# Reviewing a nanobody interface with Claviceps mL53

The site on the large ribosomal subunit protein mL53 from Claviceps poses a mixed chemical problem. Hydrophobic side chains lie beside positively charged ones and exposed backbone, so a binder must cover nonpolar surface without leaving buried polar groups unpartnered. All structures and binding effects described here come from computed models of the complex, not from measurement.

Target sequence: MHTRFITKVTARFNPFSVCAKPARLFLTYLPPNARASGTSVETILLPRNTTEPSSLKVDFKDGKQLAFNCSRIPINMLVEEVERHCRALQKASDLSD

Starting nanobody (VHH) sequence: DVQLVESGGGLVQAGGSLRLSCAASGFTFEDYDVYWGRQAPGKGREWVSGIIGSSGNLAYASSVKGRFTISRDNAKNTLYLQMNNLKPEDTALYYCARLDDDEYPRFYWGQGTQVTVSS

The two are predicted to dock like this:
Amino acid sequence: MHTRFITKVTARFNPFSVCAKPARLFLTYLPPNARASGTSVETILLPRNTTEPSSLKVDFKDGKQLAFNCSRIPINMLVEEVERHCRALQKASDLSD
Amino acid sequence: DVQLVESGGGLVQAGGSLRLSCAASGFTFEDYDVYWGRQAPGKGREWVSGIIGSSGNLAYASSVKGRFTISRDNAKNTLYLQMNNLKPEDTALYYCARLDDDEYPRFYWGQGTQVTVSS
């Protein structure tokens, strides 16, 4: 996963929840240099008794936001949605260069 | 065999600081999601902080963000929690945990270290 066009990743999850796995895996898939490249990563641990579903939000340089309810999406589809927009921005960048 | 041993707890006055350590054996911290949790008397366990994956993404509960700092020393296979500006409500048994997440999340827990904050 490349983060050139991503400005912020926000993950909120409860580690006890099975549904936290897509958010945790997405964070694991981020390249080690994402924060050095200007990507902000914020991770908030939800209380054990929360009714709030685990979530992931991705903010892009063009102002687009993708928000995911991690109980409703597997990690591979979450990654594909993020990468689809990154590819669109890469294509737009290539045409400008 | 997996073992987690916490240390560094104690009695401290409000506003003070403590640094907790968790020494691990039987596995490499770098390969796992690892957490600090706590349990106050008569309350359920709550998550305090975590390091997510080998990329080292840091996570915090809102109640401790800005006061607590989690870190990991992979050479010593040790997890740390620096606790600053301690409050009486931080009084709890603090334990570290390793997440195994194959089919469903399972946690390996240490025995814990007591932190008591007096006013």
């Amino acid at each position: 996963m490349h983060t050139r066009f991503i400005t912020k990743v926000t993950a909120r999850f409860n580690p006890f929840s099975v549904c936290a796995k897509p958010a945790r895996l997405f964070l694991t898939y981020l390249p080690p240099n994402a924060r050095a490249s200007g990507t902000s990563v914020e991770t908030i641990l939800l209380p054990r008794n929360t009714t709030e579903p685990s979530s992931l939000k991705v903010d892009f340089k063009d102002g687009k936001q993708l928000a995911f309810n991690c109980s409703r999406i597997p990690i591979n589809m979450l990654v594909e949605e993020v990468e689809r927009h990154c590819r669109a921005l890469q294509k737009a960048s290539d045409l400008s260069d | 065999d997996v073992q987690l041993v916490e240390s560094g707890g104690g009695l401290v006055q409000a506003g003070g600081s403590l640094r907790l350590s968790c020494a691990a054996s039987g596995f490499t911290f770098e390969d796992y999601d690892v957490y600090w949790g706590r349990q106050a008397p008569g309350k359920g366990r709550e998550w305090v902080s975590g390091i997510i994956g080998s990329s080292g993404n840091l996570a915090y509960a809102s109640s401790v963000k800005g006061r607590f700092t989690i870190s990991r020393d992979n050479a010593k296979n040790t997890l740390y929690l620096q606790m600053n500006n301690l409050k009486p409500e931080d009084t709890a048994l603090y334990y570290c945990a390793r997440l195994d997440d194959d089919e469903y999340p399972r946690f390996y827990w240490g025995q814990g270290t007591q932190v008591t904050v007096s006013s």

Numbering is sequential along each chain and follows no antibody scheme. At the start, binder Y35, W47, F107 and W109 cover a patch formed by target P15, F16 and L45. Binder D33 and D101 form salt bridges with target R24, while CDR2 meets L27 on the same target helix. Each design makes substitutions in the working design, the best binder so far, and replaces it only by ranking higher.

## 1. I52→T/N57→T

The CDR2 pair I52→T/N57→T ranks far lower than the starting design. Binder I52 originally rests against target F13, R24 and L27, and N57 hydrogen-bonds to the backbone of that leucine. Threonine may be too short for either role, but the variant has no reliably modelled pose in which to check this.

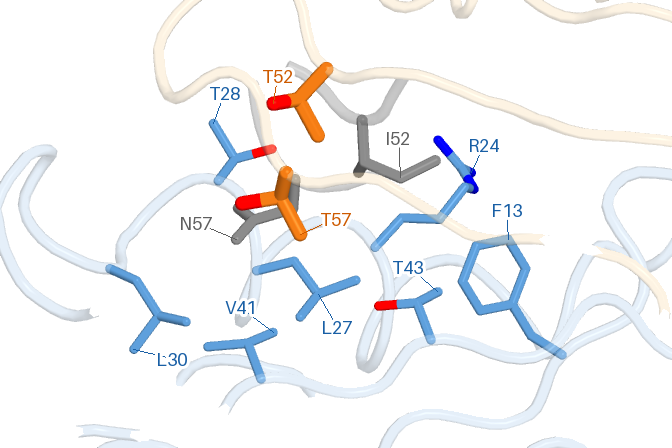
I52→T/N57→T is overlaid on the earlier pose near target F13, R24 and L27, with old side chains gray, new ones orange and target residues blue. Here and below, any dashes link polar atoms that lie close in one sampled model; the text goes by what most predictions agree on, which may be fewer bonds.

## 2. Y35→D/L99→I

The calculation strongly disfavors Y35→D/L99→I. In the working design, CDR1 Y35 covers target P15 and L45, and CDR3 L99 lies against target R24. The new complex is uncertain. Placing a carboxylate on a nonpolar patch is a plausible cost, though the altered branching at 99 may also matter.

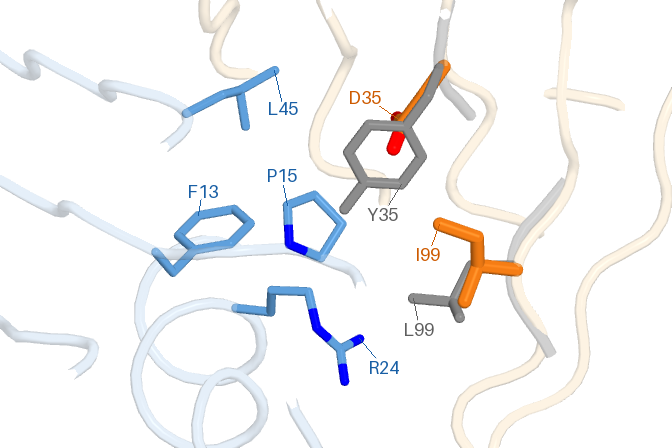
Y35→D/L99→I is superimposed on the earlier pose beside target P15, R24 and L45.

## 3. G50→D/L99→K

With G50→D/L99→K, the nanobody is predicted to bind much more weakly. CDR2 G50 only grazes target L45, so aspartate would bring bulk and charge toward a leucine. Lysine at 99 would put a positive charge beside target R24. Both explanations are inferences, since no dependable pose emerges.

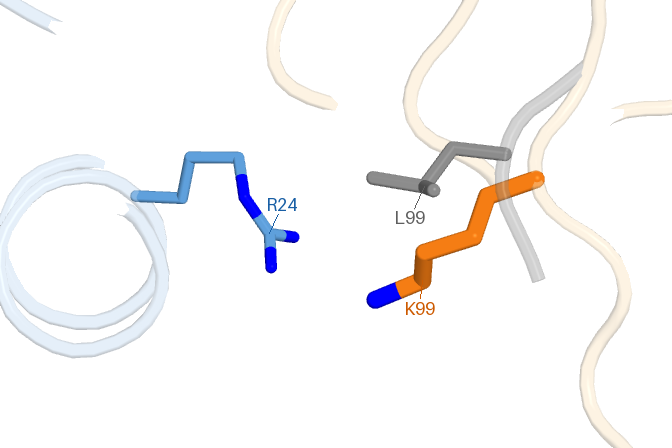
L99→K is placed on the earlier pose next to target R24.

## 4. S55→N/N57→F

S55→N/N57→F ranks higher and becomes the working design. Both original CDR2 residues hydrogen-bond to the backbone of target L27. N55 instead bonds to the backbone of target L30, lies against P32 and uses its own backbone to bond with target R35. F57 nestles among target L27, L30, R35 and V41.

The ring probably buries nonpolar surface while the asparagine maintains a polar link, although their contributions cannot be separated.

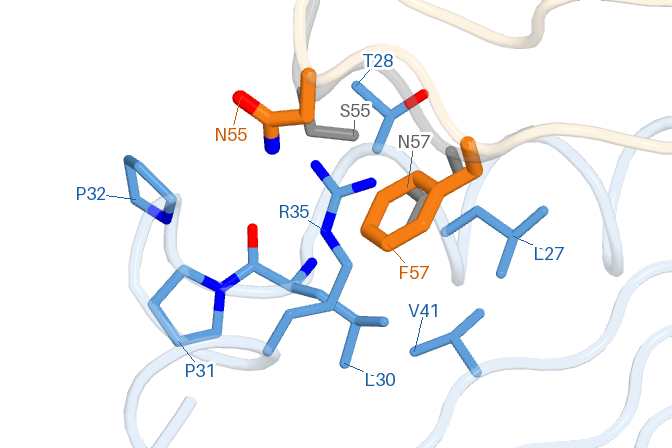
S55→N/N57→F is shown with target L27, L30, P32, R35 and V41.

## 5. I52→Q/F57→Y

I52→Q/F57→Y is heavily disfavored by the calculation. Q52 keeps contact with target L27 but loses F13. Y57 retains target L30 and V41 and bonds to the P31 backbone, while giving up L27 and R35. Binder N55 gains a bond to the target L27 backbone, but both N55 and G56 lose their backbone bonds to target R35. The new hydrogen bonds apparently cannot make up for what is lost.

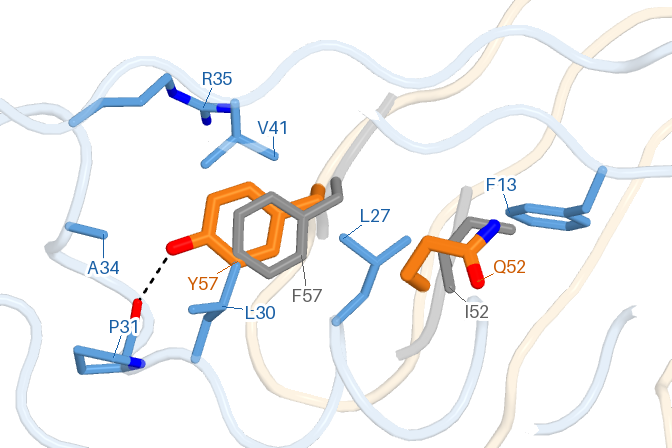
I52→Q/F57→Y appears among target F13, L27, P31, R35 and V41.

## 6. D33→K/G50→D

Much weaker binding is predicted for D33→K/G50→D. CDR1 D33 forms a salt bridge with target R24, and lysine would turn that attraction into repulsion. The variant cannot be placed with confidence, however, and it shares G50→D with design 3, so charge reversal need not be the whole cause.

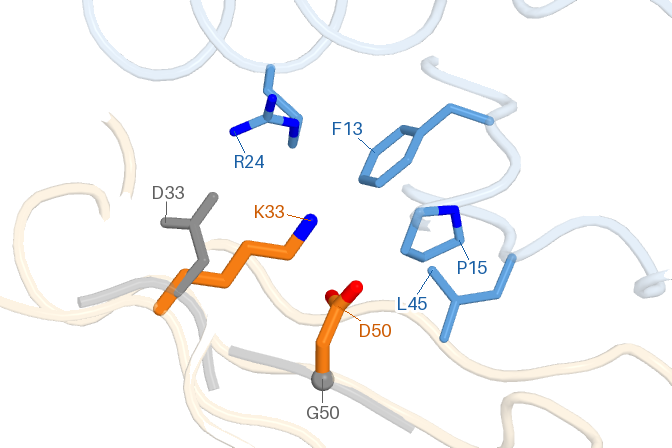
D33→K/G50→D is overlaid on the earlier pose near target R24 and L45.

## 7. G56→E/A59→K

G56→E/A59→K ranks far below the working design. In CDR2, the G56 backbone bonds to target R35, and A59 fits against target T43 and L45. Lysine might crowd this strand, where neighboring binder Y60 pairs backbone to backbone, and losing glycine might strain the loop. The modelled pose is too uncertain to distinguish these possibilities.

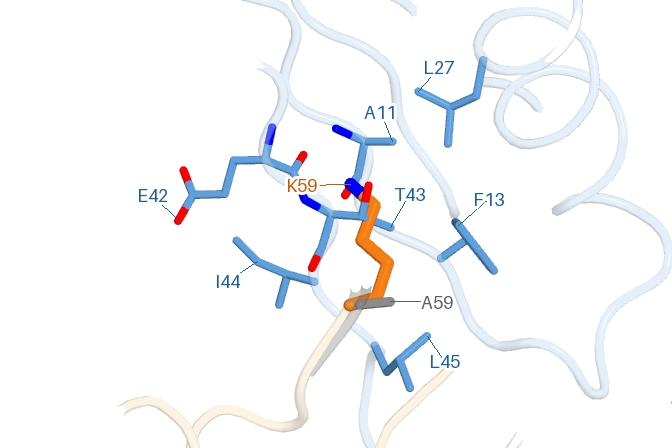
A59→K is superimposed on the earlier pose beside target E42, T43, I44 and L45.

## 8. S54→P/P105→Y

The calculation favors S54→P/P105→Y, and both substitutions are carried forward. In CDR3, P105 touches only target V18. Y105 preserves that contact, extends over target S17 and hydrogen-bonds to the backbones of P15 and S17. A ring bearing a hydroxyl seems well suited to this loop's exposed backbone.

In CDR2, P54 meets target T28, whereas S54 has no lasting contact. Proline may also stiffen the binder loop, and either substitution could contribute.

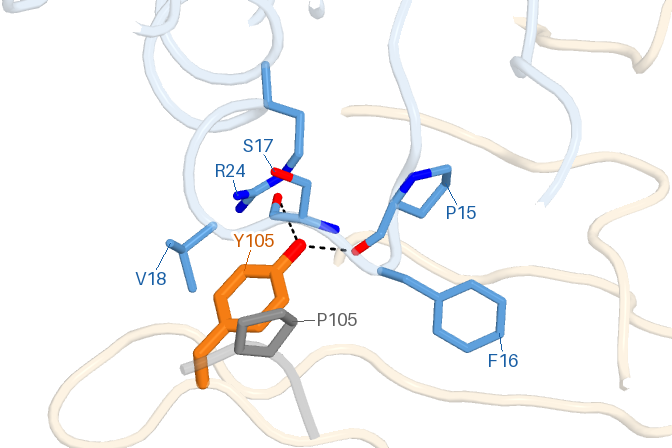
P105→Y is shown against target P15, F16, S17 and V18.

## 9. G50→I/G53→Y

G50→I/G53→Y is predicted to bind far more weakly. Despite their size, the new CDR2 side chains only brush target L45 and T28, respectively, as the glycines do. Meanwhile binder Y35 loses target L45, and the N55 and G56 backbones lose their bonds to target R35. The added bulk appears to disturb its neighbors without adding useful contact.

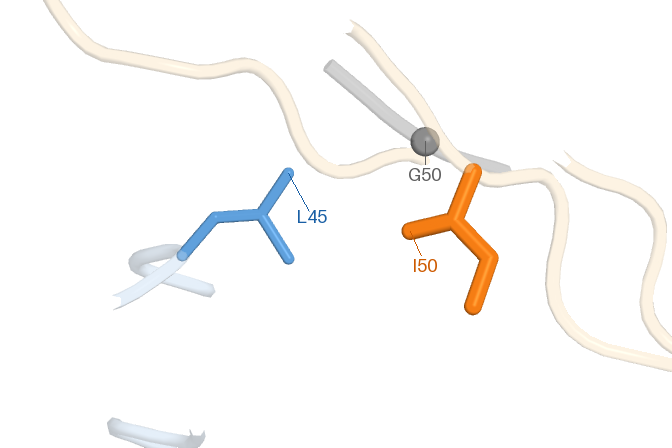
G50→I appears beside target L45.

## 10. G53→S/N55→Y

The design carrying G53→S/N55→Y ranks much lower. Position 53 remains at the fringe of target T28. Y55 keeps the contact with target P32 and the backbone bond to R35, and adds T28, but lacks asparagine's bond to the target L30 backbone. That missing bond, reduced backbone freedom at 53, or both could explain the drop.

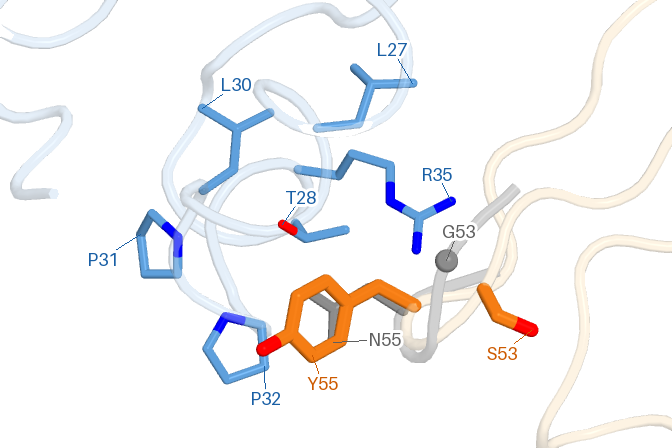
G53→S/N55→Y is shown with target T28, L30, P32 and R35.

## 11. Y35→D/F107→R

Y35→D/F107→R is strongly disfavored by the calculation. The original binder rings share target P15, with Y35 also covering L45 and CDR3 F107 covering F16. No trustworthy pose results, but two charged side chains are probably poor replacements on so hydrophobic a surface.

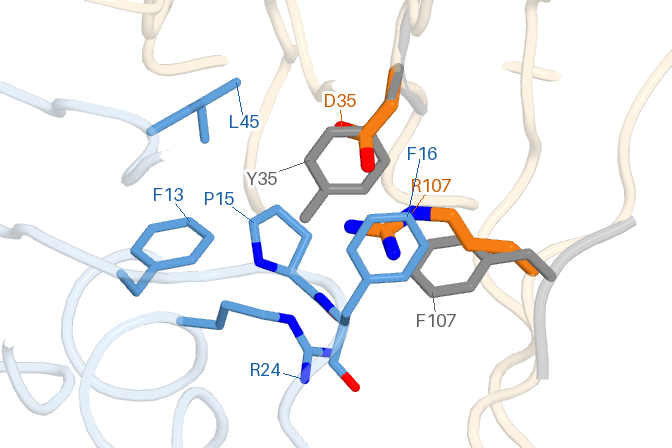
Y35→D/F107→R is placed on the earlier pose near target P15, F16 and L45.

## 12. N55→E/D101→Q

Predicted binding weakens sharply with N55→E/D101→Q. E55 still meets target P32 and R35 but loses the bond to the L30 backbone, consistent with a carboxylate lacking a hydrogen-bond donor. In CDR3, Q101 gives up the contacts with target K21 and R24, including the salt bridge. Losses also spread: binder W47 parts from target L45, G56 from target R35, and F107 from target F16.

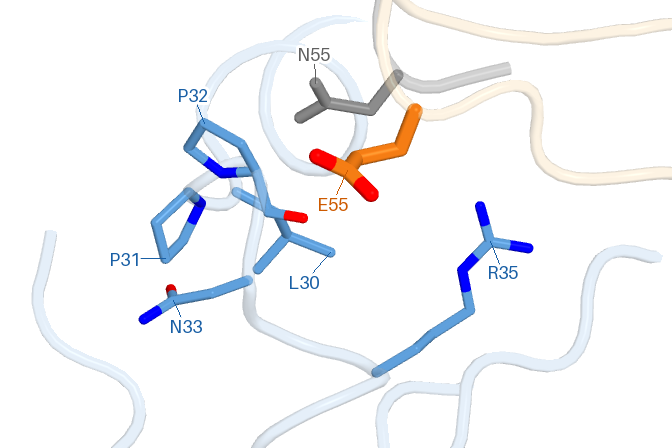
N55→E is drawn beside target L30, P32 and R35.

## 13. N55→T/D101→Q

N55→T/D101→Q also ranks far lower. T55 touches target T28 in place of L30, P32 and R35, while neutral Q101 only skims target K21 and R24. Binder I52, P54 and F107 lose target F13, T28 and F16, respectively. Lost charge pairing may be a cost shared with design 12, but both designs also alter N55.

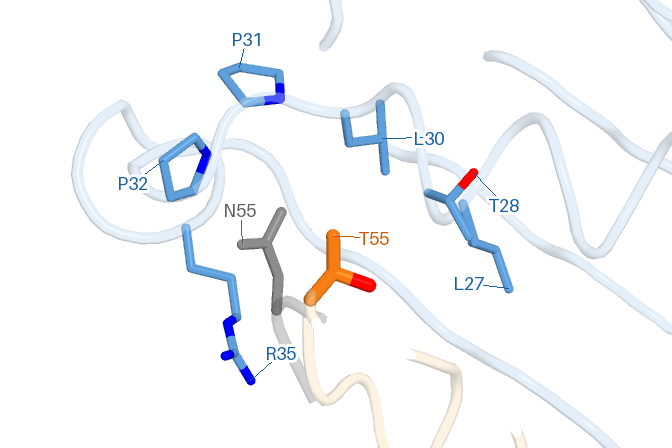
N55→T appears with target T28, L30, P32 and R35.

## 14. G53→A/D101→T

The calculation disfavors G53→A/D101→T by a wide margin. A53, like glycine, hardly reaches target T28. T101 lies against target R24 but has neither the salt bridge nor the K21 contact, suggesting that touching the arginine is not enough. Binder I52 also loses target F13 and L27, and G56 its bond to target R35, so a disturbed CDR2 may contribute.

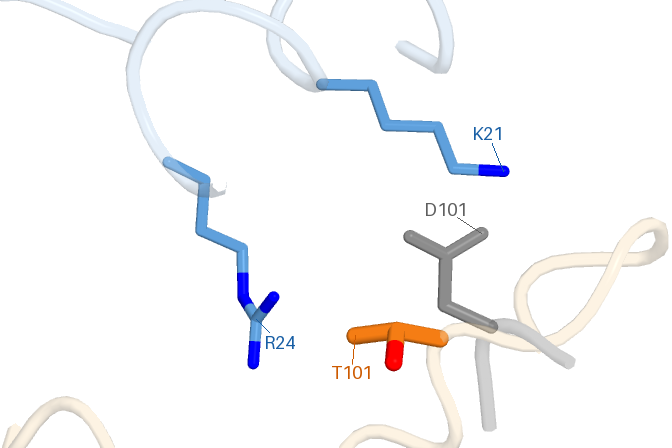
D101→T is shown next to target K21 and R24.

## 15. G53→F/G56→A

G53→F/G56→A is expected to bind much more weakly. F53 stays marginal to target T28, and A56 preserves the backbone bond to target R35. The contacts do not explain this result. One possibility is that CDR2 needs backbone angles that glycine adopts most easily.

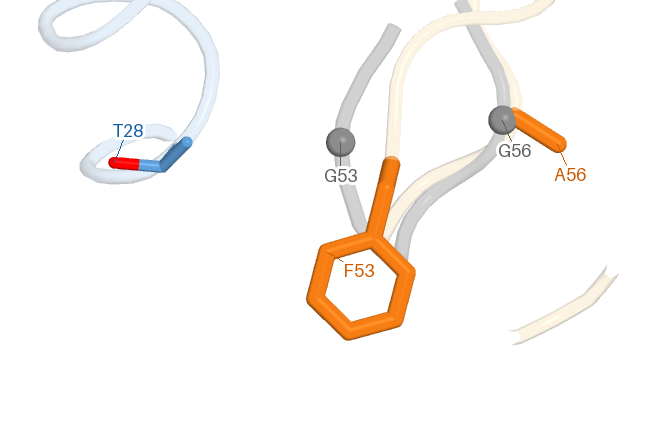
G53→F/G56→A is drawn near target T28.

## 16. P54→G/Y105→H

P54→G/Y105→H ranks lower than the working design. G54 lets go of target T28. H105 retains target V18 and the bond to the P15 backbone but no longer engages S17, and binder D101 loses its close fit against target R24. The smaller ring seems to do only part of tyrosine's job, while glycine may loosen CDR2.

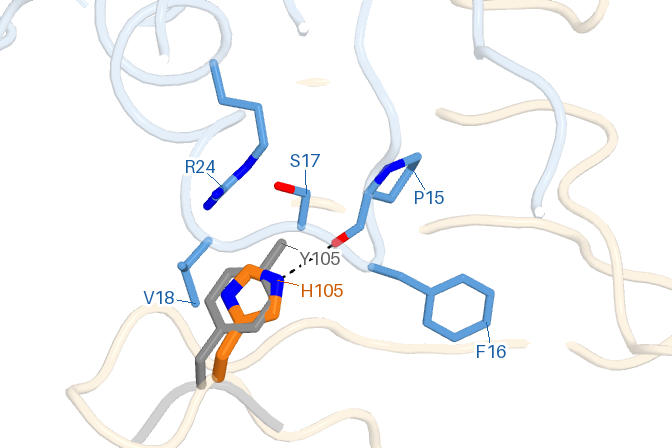
Y105→H appears against target P15, S17, V18 and R24.

## 17. I52→L/F107→M

Far weaker binding is predicted for I52→L/F107→M. L52 keeps target F13 but loses L27, and M107 keeps target F16 but loses P15. Binder L99 gains contact with target P15 and a backbone bond to R24, and the D101 backbone bonds to target K21. Against this, binder P54, N55 and D101 lose packing with target T28, P32 and R24, respectively. Both replacements are hydrophobic, which suggests that shape matters as well.

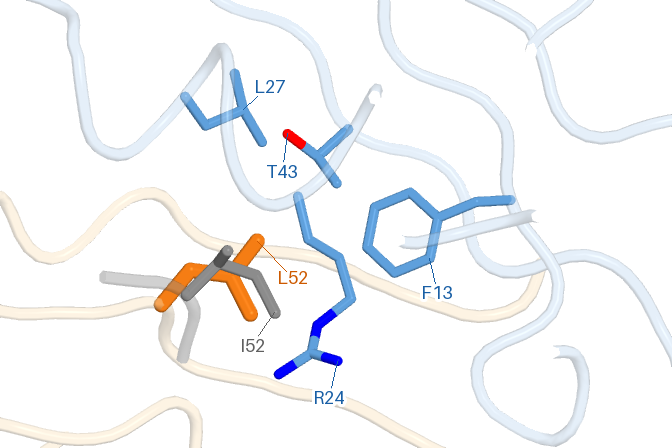
I52→L is shown among target F13, R24, L27 and T43.

## 18. E30→R/L58→N

E30→R/L58→N is predicted to bind more tightly and becomes the working design. CDR1 position 30 has no persistent target contact before or after, and CDR2 position 58 only grazes target T43 in either form. Binder P54 even loses target T28. The contacts leave the gain unexplained, and neither substitution can be credited alone.

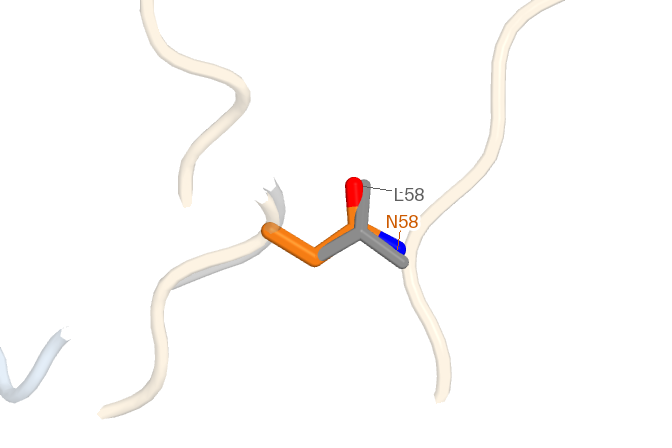
L58→N is shown with no target residue close enough to draw.

## 19. G53→A/L99→R

G53→A/L99→R ranks much lower. The A53 backbone gains a bond to target R24, and R99 bonds to the target P15 backbone. Binder P54 regains target T28, and Y104 reaches target S17 and V18. However, R99 puts a positive charge near target R24, where leucine previously rests. Binder D101 loses its salt bridge to that arginine and its contact with target K21, and framework R45 loses its backbone bond to target R48. Disrupted charge pairing probably outweighs the additions.

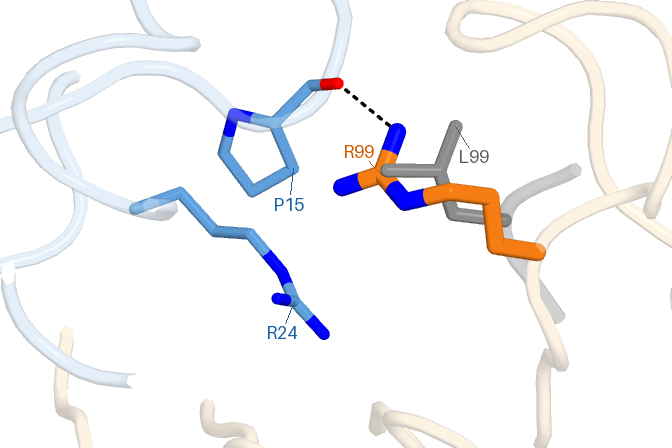
L99→R appears beside target P15 and R24.

## What this target wants from a binder

Design 18 is the best overall, carrying E30→R/S54→P/S55→N/N57→F/L58→N/P105→Y. It ranks far higher than the start, and its interface is predicted with confidence.

Final sequence: DVQLVESGGGLVQAGGSLRLSCAASGFTFRDYDVYWGRQAPGKGREWVSGIIGPNGFNAYASSVKGRFTISRDNAKNTLYLQMNNLKPEDTALYYCARLDDDEYYRFYWGQGTQVTVSS

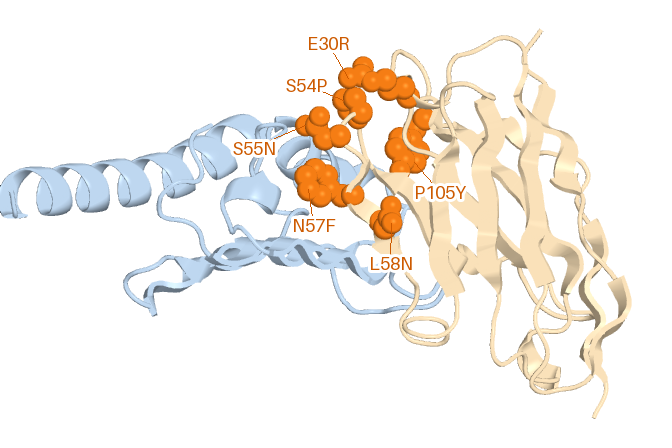
The final complex shows the target in pale blue and the binder in pale orange, with side chains changed from the start as orange spheres.

The predictions favor aromatic cover for target P15, F16 and L45, supplied by binder Y35, W47, F107 and W109, with Y105 adding hydrogen bonds to the target loop. Around target R24, they favor acidic D33 and D101 beside nonpolar L99. Along the target strand, the preferred design keeps a small A59, backbone pairing through Y60, and a salt bridge from K65 to target E42.

In CDR2, the favored arrangement has branched I52 against target F13 and L27, aromatic F57 against target L27, L30, R35 and V41, and the N55 amide bonded to the target L30 backbone. P54, R30 and N58 belong to favored pairs but have no clear contact role in the final model.

The predictions argue against positive charge near target R24, neutralizing binder D101, charging the aromatic patch, reshaping I52, or enlarging the glycines at 50, 53 and 56. Because every substitution is tested in a pair, these preferences remain inferences about individual positions.